User: A tryptophan lies on a strand at the binding site of this target, Cell division protein. What surrounds it, and how does an antibody Fv meet that surface?

The target sequence is: MNKCYLSLEITHWVTSALPFRLSCEFSYDTQDPLAVTLLLDSDGERPVRWIFLRELLTEGMAVRSGEGDVAIWPVFDQDGEPSSFRVLLGSDHTALFEIPAEPVEDWLSRTYAMVPLGTELDGVDWDELVQLAE

The starting Fv is: VH: DVQLQESGPGLVKPSQSLSLTCTVTGYSITKPAVFNWIRQFPGNKLEWMGYILLYGLTRYNPSLKSRISITRDTSKNQFFLQLNSVTTEDTATYYCAIITLVKSYWGQGTLVTVSA VL: DIVLTQSPTIMSVSPGEKVTLTCSASSSVDSISIYWYQQKPGSSPKVWIYSGSNLYSGVPARFSGSGSGTSYSLTISSMEAEDAASYFCLQLFRTPFTFGGGTKLELK

Computed backbone of the complex, before any changes:
Amino acid sequence: MNKCYLSLEITHWVTSALPFRLSCEFSYDTQDPLAVTLLLDSDGERPVRWIFLRELLTEGMAVRSGEGDVAIWPVFDQDGEPSSFRVLLGSDHTALFEIPAEPVEDWLSRTYAMVPLGTELDGVDWDELVQLAE
Amino acid sequence: DVQLQESGPGLVKPSQSLSLTCTVTGYSITKPAVFNWIRQFPGNKLEWMGYILLYGLTRYNPSLKSRISITRDTSKNQFFLQLNSVTTEDTATYYCAIITLVKSYWGQGTLVTVSA
Amino acid sequence: DIVLTQSPTIMSVSPGEKVTLTCSASSSVDSISIYWYQQKPGSSPKVWIYSGSNLYSGVPARFSGSGSGTSYSLTISSMEAEDAASYFCLQLFRTPFTFGGGTKLELK
């Protein structure tokens, strides 16, 4: 199986007090093994695609992670247990989403079963990739 | 009921490797938290050495570069530190710690002396 | 690397006095990523304040944390003898995670 999907509803925090529900899809493709894709408003007329490192998501489920236009960090319930995580997107870091942790954790574990950590670049044709980048 | 216990040799010779084990009870090392090694030098300065987390993902302090390796054994609920090519400057109390944004659990620490 | 600077290195305070310990970051961090640890001799560091302003379980109400951007502080409203210890700030905003150099708080 070359691809792995998760569909779920997430929260878009338009302001700190204004939540909106949004459909979303995570996808992983073994042909692009370092990356995950987040498709925002996946059931809507104009879905928005974000692509970022799988490791960034994995790290962000445990502590704050971030690179460029993406920041991810966990959120804890009243008992101090992780319940969700937040994703901050955009060059001005103004688009804030909150996503349930457990479904993403389950999906992420399936992606690591398909392509284990540290093996993502095994079998990559580096000569071909260099030629395409020129 | 969360306990961390560091174990390993307290004396290491220069140029050899320092190896420590953190045994964790009451908390699964497969949970989304960071499982850290932190050391405290004489004079009390604290240095974060690195962590291991979900699926074995590691991050290391650049000051330790290729000398450090952190690994784990999920079946024993343990994680490990290896620090290669030690000098007397690596003499410190070594702690293992579980840190989340809202919780912090530390072992009691183990003194490792690097001396000829 | 984000450098956390704590000064002074040693502070002596009379019982009942208000204490303010400072932690300055070399670049801006999110306040939720700032932690304070208390350490007494012979013991491991203990988290005292987490995510900037939250008191850890069992920490007396006379303690508080505040700050934003590059400037953070831990305040004791009225110094008590049991508060004499070393206090360290820690940032979990970006690896490498870094500690401040600490302030040793002594009772006069």
């Amino acid at each position: 199986m070359n691809k792995c999907y998760l569909s779920l509803e997430i929260t878009h925090w338009v302001t700190s007090a204004l939540p909106f529900r949004l459909s979303c899809e995570f996808s992983y493709d073994t042909q692009d093994p370092l990356a995950v894709t987040l498709l925002l408003d996946s059931d809507g007329e104009r879905p928005v695609r974000w692509i970022f490192l799988r490791e960034l998501l994995t790290e962000g489920m445990a502590v704050r992670s971030g690179e460029g236009d993406v920041a991810i960090w966990p959120v804890f319930d009243q008992d101090g247990e992780p319940s969700s995580f937040r994703v901050l997107l955009g060059s001005d870091h103004t688009a804030l989403f909150e996503i349930p942790a457990e479904p993403v954790e389950d999906w992420l574990s399936r992606t690591y079963a398909m392509v284990p950590l540290g093996t993502e670049l095994d079998g990559v044709d580096w000569d071909e990739l260099v030629q395409l980048a020129e | 009921d969360v306990q961390l216990q560091e174990s390993g040799p307290g004396l290491v010779k220069p140029s050899q490797s320092l190896s420590l084990t953190c045994t964790v009870t009451g908390y699964s090392i497969t949970k989304p938290a960071v499982f850290n090694w932190i050391r405290q030098f004489p004079g009390n300065k604290l240095e974060w050495m690195g962590y291991i987390l979900l699926y074995g993902l590691t991050r290391y302090n650049p000051s330790l570069k290729s000398r450090i390796s952190i690994t784990r054994d999920t079946s024993k609920n343990q994680f490990f530190l290896q620090l290669n090519s030690v000098t007397t400057e690596d003499t410190a109390t070594y702690y293992c710690a579980i840190i989340t944004l809202v919780k912090s659990y530390w072992g009691q620490g183990t003194l490792v002396t690097v001396s000829a | 690397d984000i450098v956390l600077t704590q000064s002074p290195t040693i502070m002596s305070v009379s019982p009942g006095e208000k204490v303010t310990l400072t932690c300055s970051a070399s670049s801006s961090v999110d306040s939720i990523s700032i932690y304070w640890y208390q350490q007494k001799p012979g013991s491991s560091p203990k988290v005292w304040i987490y995510s900037g302003s939250n008191l850890y379980s069992g920490v007396p109400a006379r303690f508080s944390g505040s700050g934003s951007g590059t400037s953070y502080s831990l305040t004791i409203s009225s110094m008590e003898a049991e508060d004499a210890a070393s206090y360290f700030c820690l940032q979990l905003f970006r690896t490498p995670f870094t500690f401040g150099g600490g302030t040793k708080l002594e009772l006069k």

Advisor: That tryptophan is W73, accompanied in the strands by R64, P74 and F76. Helices supply E55, T58, E59 and Y112, while loops supply V63 and the stretch from D79 to P82. CDR-H2 faces the helices, CDR-H3 lies against F76, and the light chain meets R64 and W73.

Every structure and binding effect here is inferred by computation, not measured. Antibody residues carry H: or L: and are numbered sequentially along each chain; unprefixed residues belong to the target. Each candidate is compared with the incumbent, the best design so far.

User: What does H:L54Y do in CDR-H2?

Advisor: Predicted affinity decreases sharply. The leucine rests against helical T58, whereas the tyrosine candidate has no reliable bound arrangement from which to read contacts. A long, rigid ring may fit poorly beside this helix. The leucine stays.

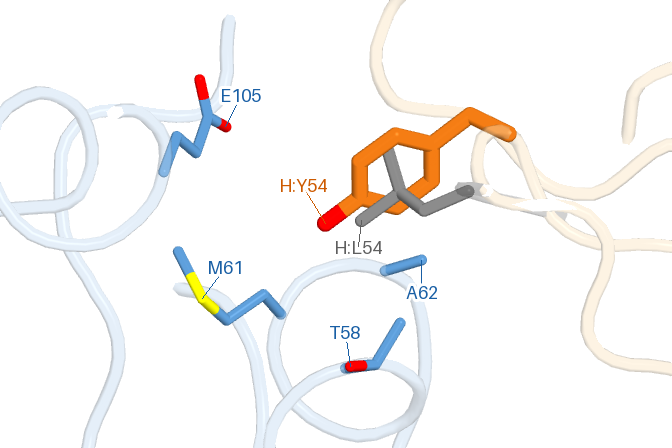
H:L54Y is shown with T58, M61, A62 and E105, with the old side chain gray, the new one orange and target residues blue. Only one of the repeated predictions is pictured each time, with dashes for its possible hydrogen bonds; some don't hold up in repeat predictions, and the text doesn't count them.

User: And next door, H:L53S?

Advisor: This candidate comes out far behind in the prediction. H:L53 packs against E59, and with serine the complex cannot be modelled with confidence. That leaves open whether losing bulk or adding a hydroxyl is responsible. The incumbent stands.

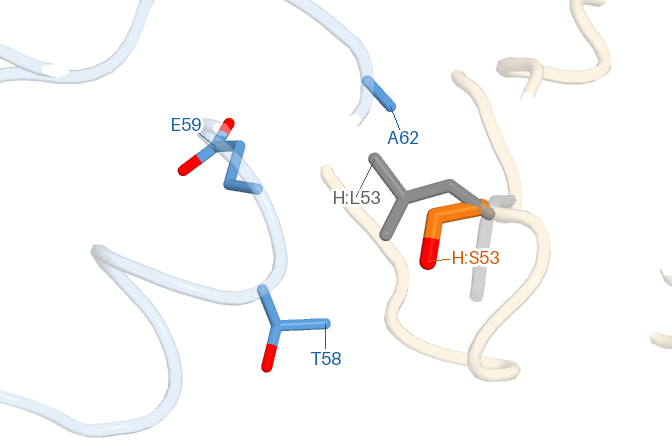
H:L53S is laid onto the earlier design's pose, beside T58, E59 and A62.

User: What about H:T100I in CDR-H3?

Advisor: Predicted binding is greatly reduced, so threonine remains. It sits against F76, and the isoleucine candidate finds no dependable placement. Both side chains branch near the backbone, so the extra bulk or the missing hydroxyl may be the difficulty.

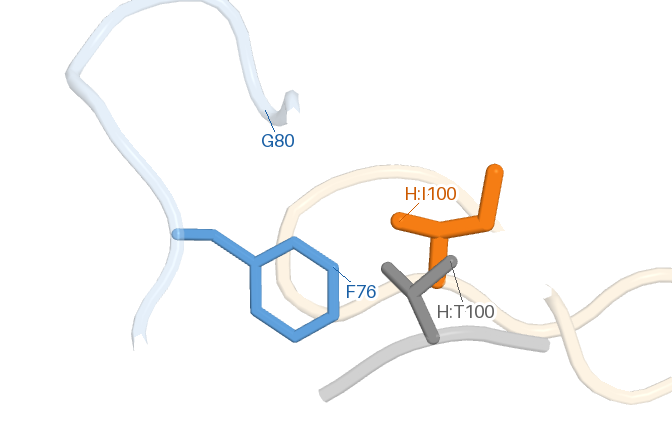
H:T100I is shown with F76 and G80.

User: How does H:L101Y fare in the same loop?

Advisor: Predicted binding is essentially unchanged. Tyrosine keeps the leucine's packing on P74 and F76, reaches V63 and hydrogen-bonds to the R64 backbone. However, H:K103 loses touch with G80, and L:R94 comes close to the similarly charged R64. Gains and costs may cancel, and the mutation is not kept.

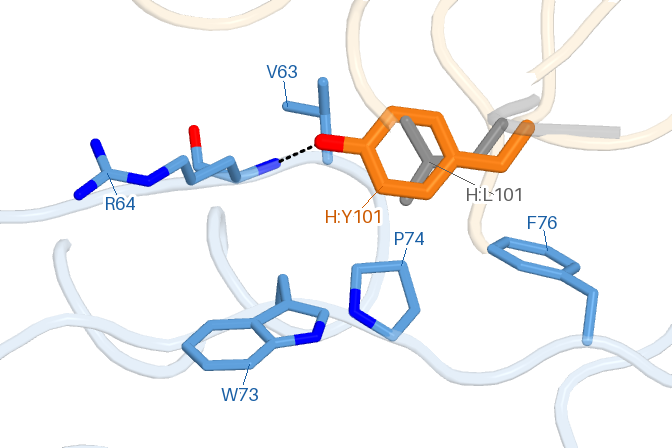
H:L101Y is shown with V63, R64, W73, P74 and F76.

User: What happens with H:Y51V in CDR-H2?

Advisor: There is a large decrease in predicted affinity. The tyrosine hydrogen-bonds to E59 and packs against both E59 and V63. The valine candidate yields no trustworthy complex, plausibly because a short side chain without a hydroxyl cannot span those residues or satisfy the carboxylate. Tyrosine stays.

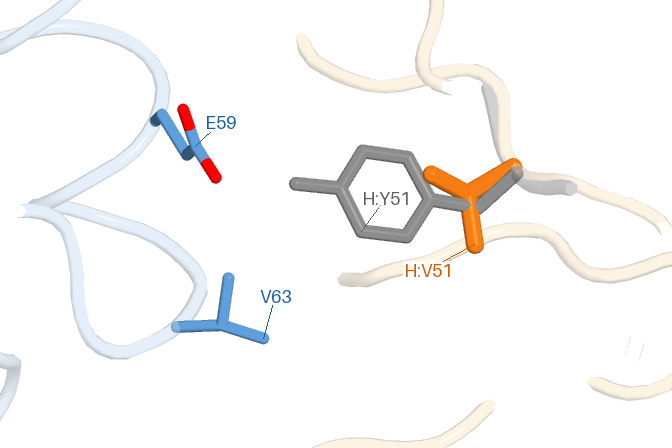
H:Y51V is shown with E59 and V63.

User: And H:G56S, further along that loop?

Advisor: It comes out about level in the prediction. Glycine and serine both only graze L117. Nearby, H:L53 takes up contact with T58 as H:L54 loses it, and H:V102 parts from G80. The position seems peripheral, and the incumbent is retained.

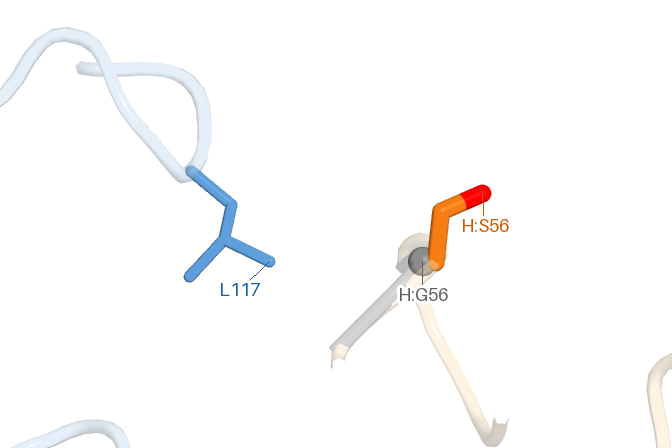
H:G56S is shown with L117.

User: What does H:L53A give?

Advisor: Predicted affinity increases, and this candidate becomes the incumbent. Alanine gives up the leucine's packing on E59 and makes no persistent target contact, so the contacts do not explain the gain. Since similarly small serine fares so badly, shrinking alone is not enough. The position may prefer a side chain that is both small and nonpolar.

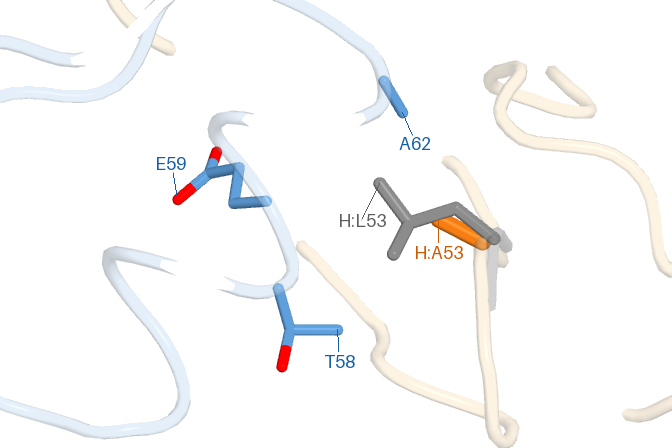
H:L53A is shown with T58, E59 and A62.

User: With that alanine in place, how does H:P32Q do in CDR-H1?

Advisor: Predicted binding is about the same. Proline packs on P82, and the longer glutamine keeps that contact while extending to M61 and E105. Restraining a flexible, polar side chain may offset the added contact. Proline is kept.

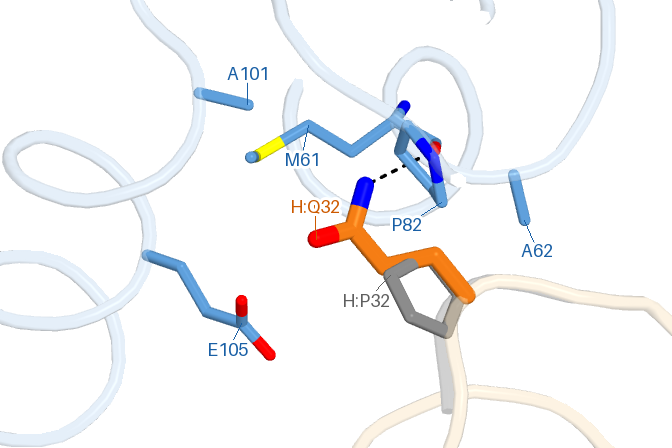
H:P32Q is shown with M61, A62, P82, A101 and E105.

User: What about H:L54F?

Advisor: The candidate comes out behind in the prediction. Phenylalanine keeps the leucine's contact with T58 and adds A62, while H:P32 meets E105 and L:F97 packs on V63. Those additions do not account for the decline. With tyrosine also unfavorable, an aromatic ring seems ill suited here, and leucine remains.

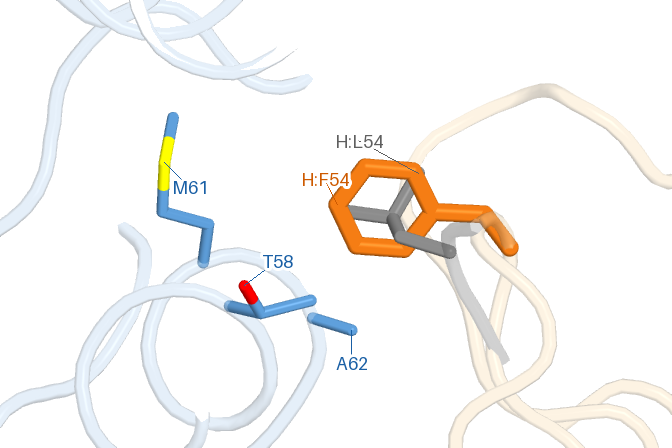
H:L54F is shown with T58, M61 and A62.

User: And its neighbor, with H:Y55F?

Advisor: Predicted binding is improved. In the incumbent, tyrosine packs on T58, L108, S109 and Y112 and hydrogen-bonds to the E105 backbone. Phenylalanine retains the packing without that bond, and L:F97 gains contact with V63. The ring appears to be what this helical patch needs, and the hydroxyl's bond may not repay the cost of shedding water. The mutation joins H:L53A in the new incumbent.

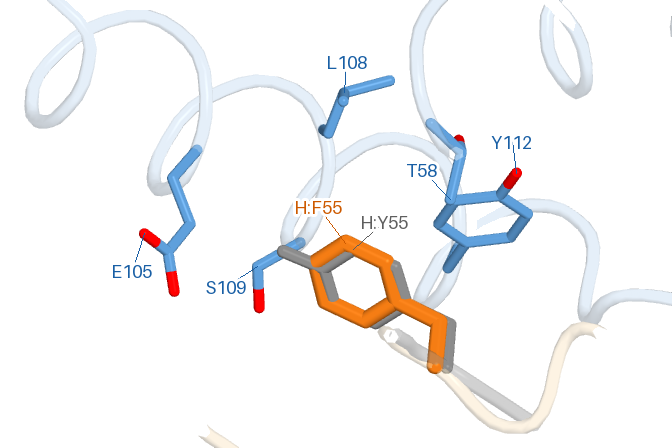
H:Y55F is shown with T58, E105, L108, S109 and Y112.

User: On the light chain, what does L:S33D do in CDR-L1?

Advisor: It leaves predicted binding effectively unchanged. Serine only brushes R64, whereas aspartate forms a salt bridge with it, but L:I32 loses its packing on W73. That loss may cancel the benefit, or another acid may add little where L:D30 already pairs with the arginine. Serine stays.

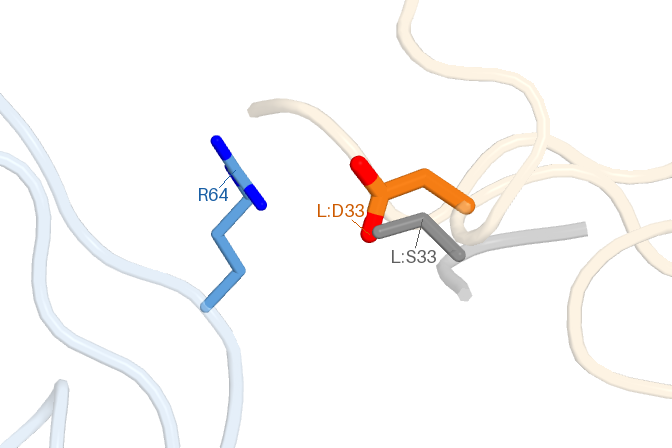
L:S33D is shown with R64.

User: And L:D30Y in that loop?

Advisor: Predicted affinity decreases. The aspartate's salt bridge with R64 gives way to a tyrosine that merely skims R64, L88 and the target's histidine H93. H:F55 also loses contact with T58. Glancing contacts probably cannot replace the charge pairing, and the aspartate is retained.

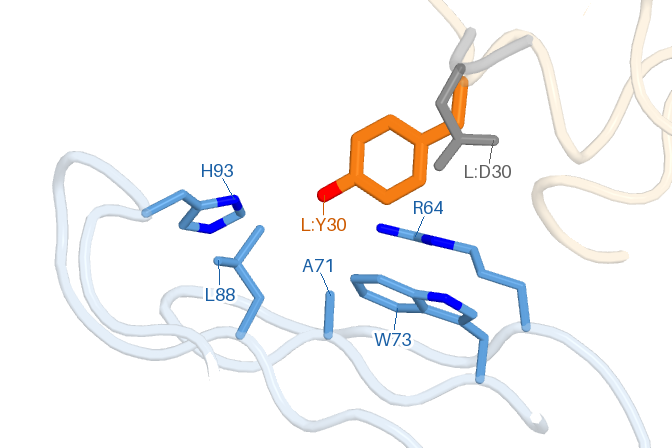
L:D30Y is shown with R64, A71, W73, L88 and H93.

User: How does H:A33Y fare in CDR-H1?

Advisor: Predicted binding is reduced. Alanine hardly reaches A62, while tyrosine packs on F76 and P82 and hydrogen-bonds to the G80 backbone. Across the interface, though, L:I32 comes away from W73. Accommodating the ring may shift the Fv at a cost to the overall fit. Alanine stays.

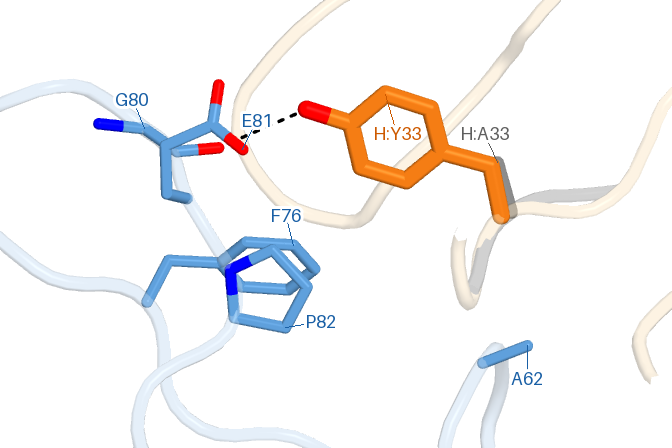
H:A33Y is shown with A62, F76, G80, E81 and P82.

User: What about H:V34T beside it?

Advisor: This candidate comes out ahead in the prediction and becomes the incumbent. Threonine has nearly the shape of valine and still packs on V63. The new contact is elsewhere, a salt bridge from H:K103 to E81. The hydroxyl may subtly reposition the loops to favor it, though that link is an inference.

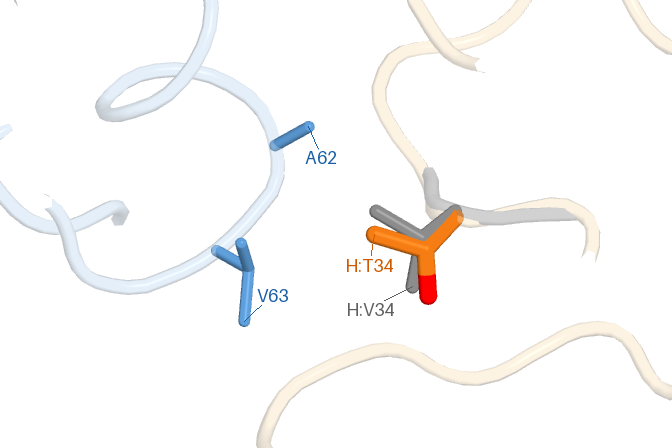
H:V34T is shown with A62 and V63.

User: Where does that leave the design?

Advisor: The best design combines H:L53A, H:Y55F and H:V34T. Its predicted binding is greatly improved over the start, and its interface is modelled with confidence.

Its sequence is: VH: DVQLQESGPGLVKPSQSLSLTCTVTGYSITKPATFNWIRQFPGNKLEWMGYIALFGLTRYNPSLKSRISITRDTSKNQFFLQLNSVTTEDTATYYCAIITLVKSYWGQGTLVTVSA VL: DIVLTQSPTIMSVSPGEKVTLTCSASSSVDSISIYWYQQKPGSSPKVWIYSGSNLYSGVPARFSGSGSGTSYSLTISSMEAEDAASYFCLQLFRTPFTFGGGTKLELK

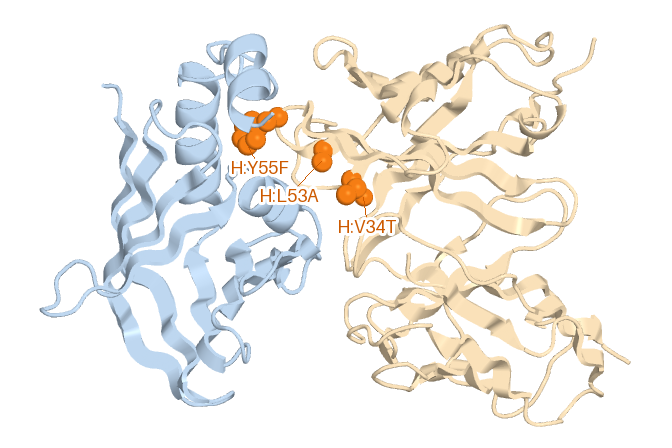
The whole final complex has the target in pale blue, the binder in pale orange and the side chains that differ from the start as orange spheres.

User: So what does this target want from a binder?

Advisor: Along the helices, the predictions favor H:Y51 hydrogen-bonding to E59, H:R59 pairing with E55 and E59, and H:L57 packing between those acids and L117. They also favor the plain aromatic ring of H:F55 against L108, S109 and Y112, with small, nonpolar H:A53 nearby.

At the strands and loops, the favored design sets compact H:T100 and nonpolar H:L101 and H:V102 against F76. H:T34 and L:F97 cover V63, L:I32 meets W73, and L:F93 packs on R64 and bonds to it through the backbone. Charges are matched by L:D30 at R64 and by H:K31 and H:K103 at E81. Several of these positions are never varied, so their roles rest on modelled contacts alone.

The predictions argue against aromatic rings at H:54, tyrosine at H:33 or L:30, serine at H:53, isoleucine at H:100 and valine at H:51. Extra contacts alone do not raise predicted affinity here; the gains come from trimming a side chain or adjusting a hydroxyl while the main packing and charge pairs stay in place.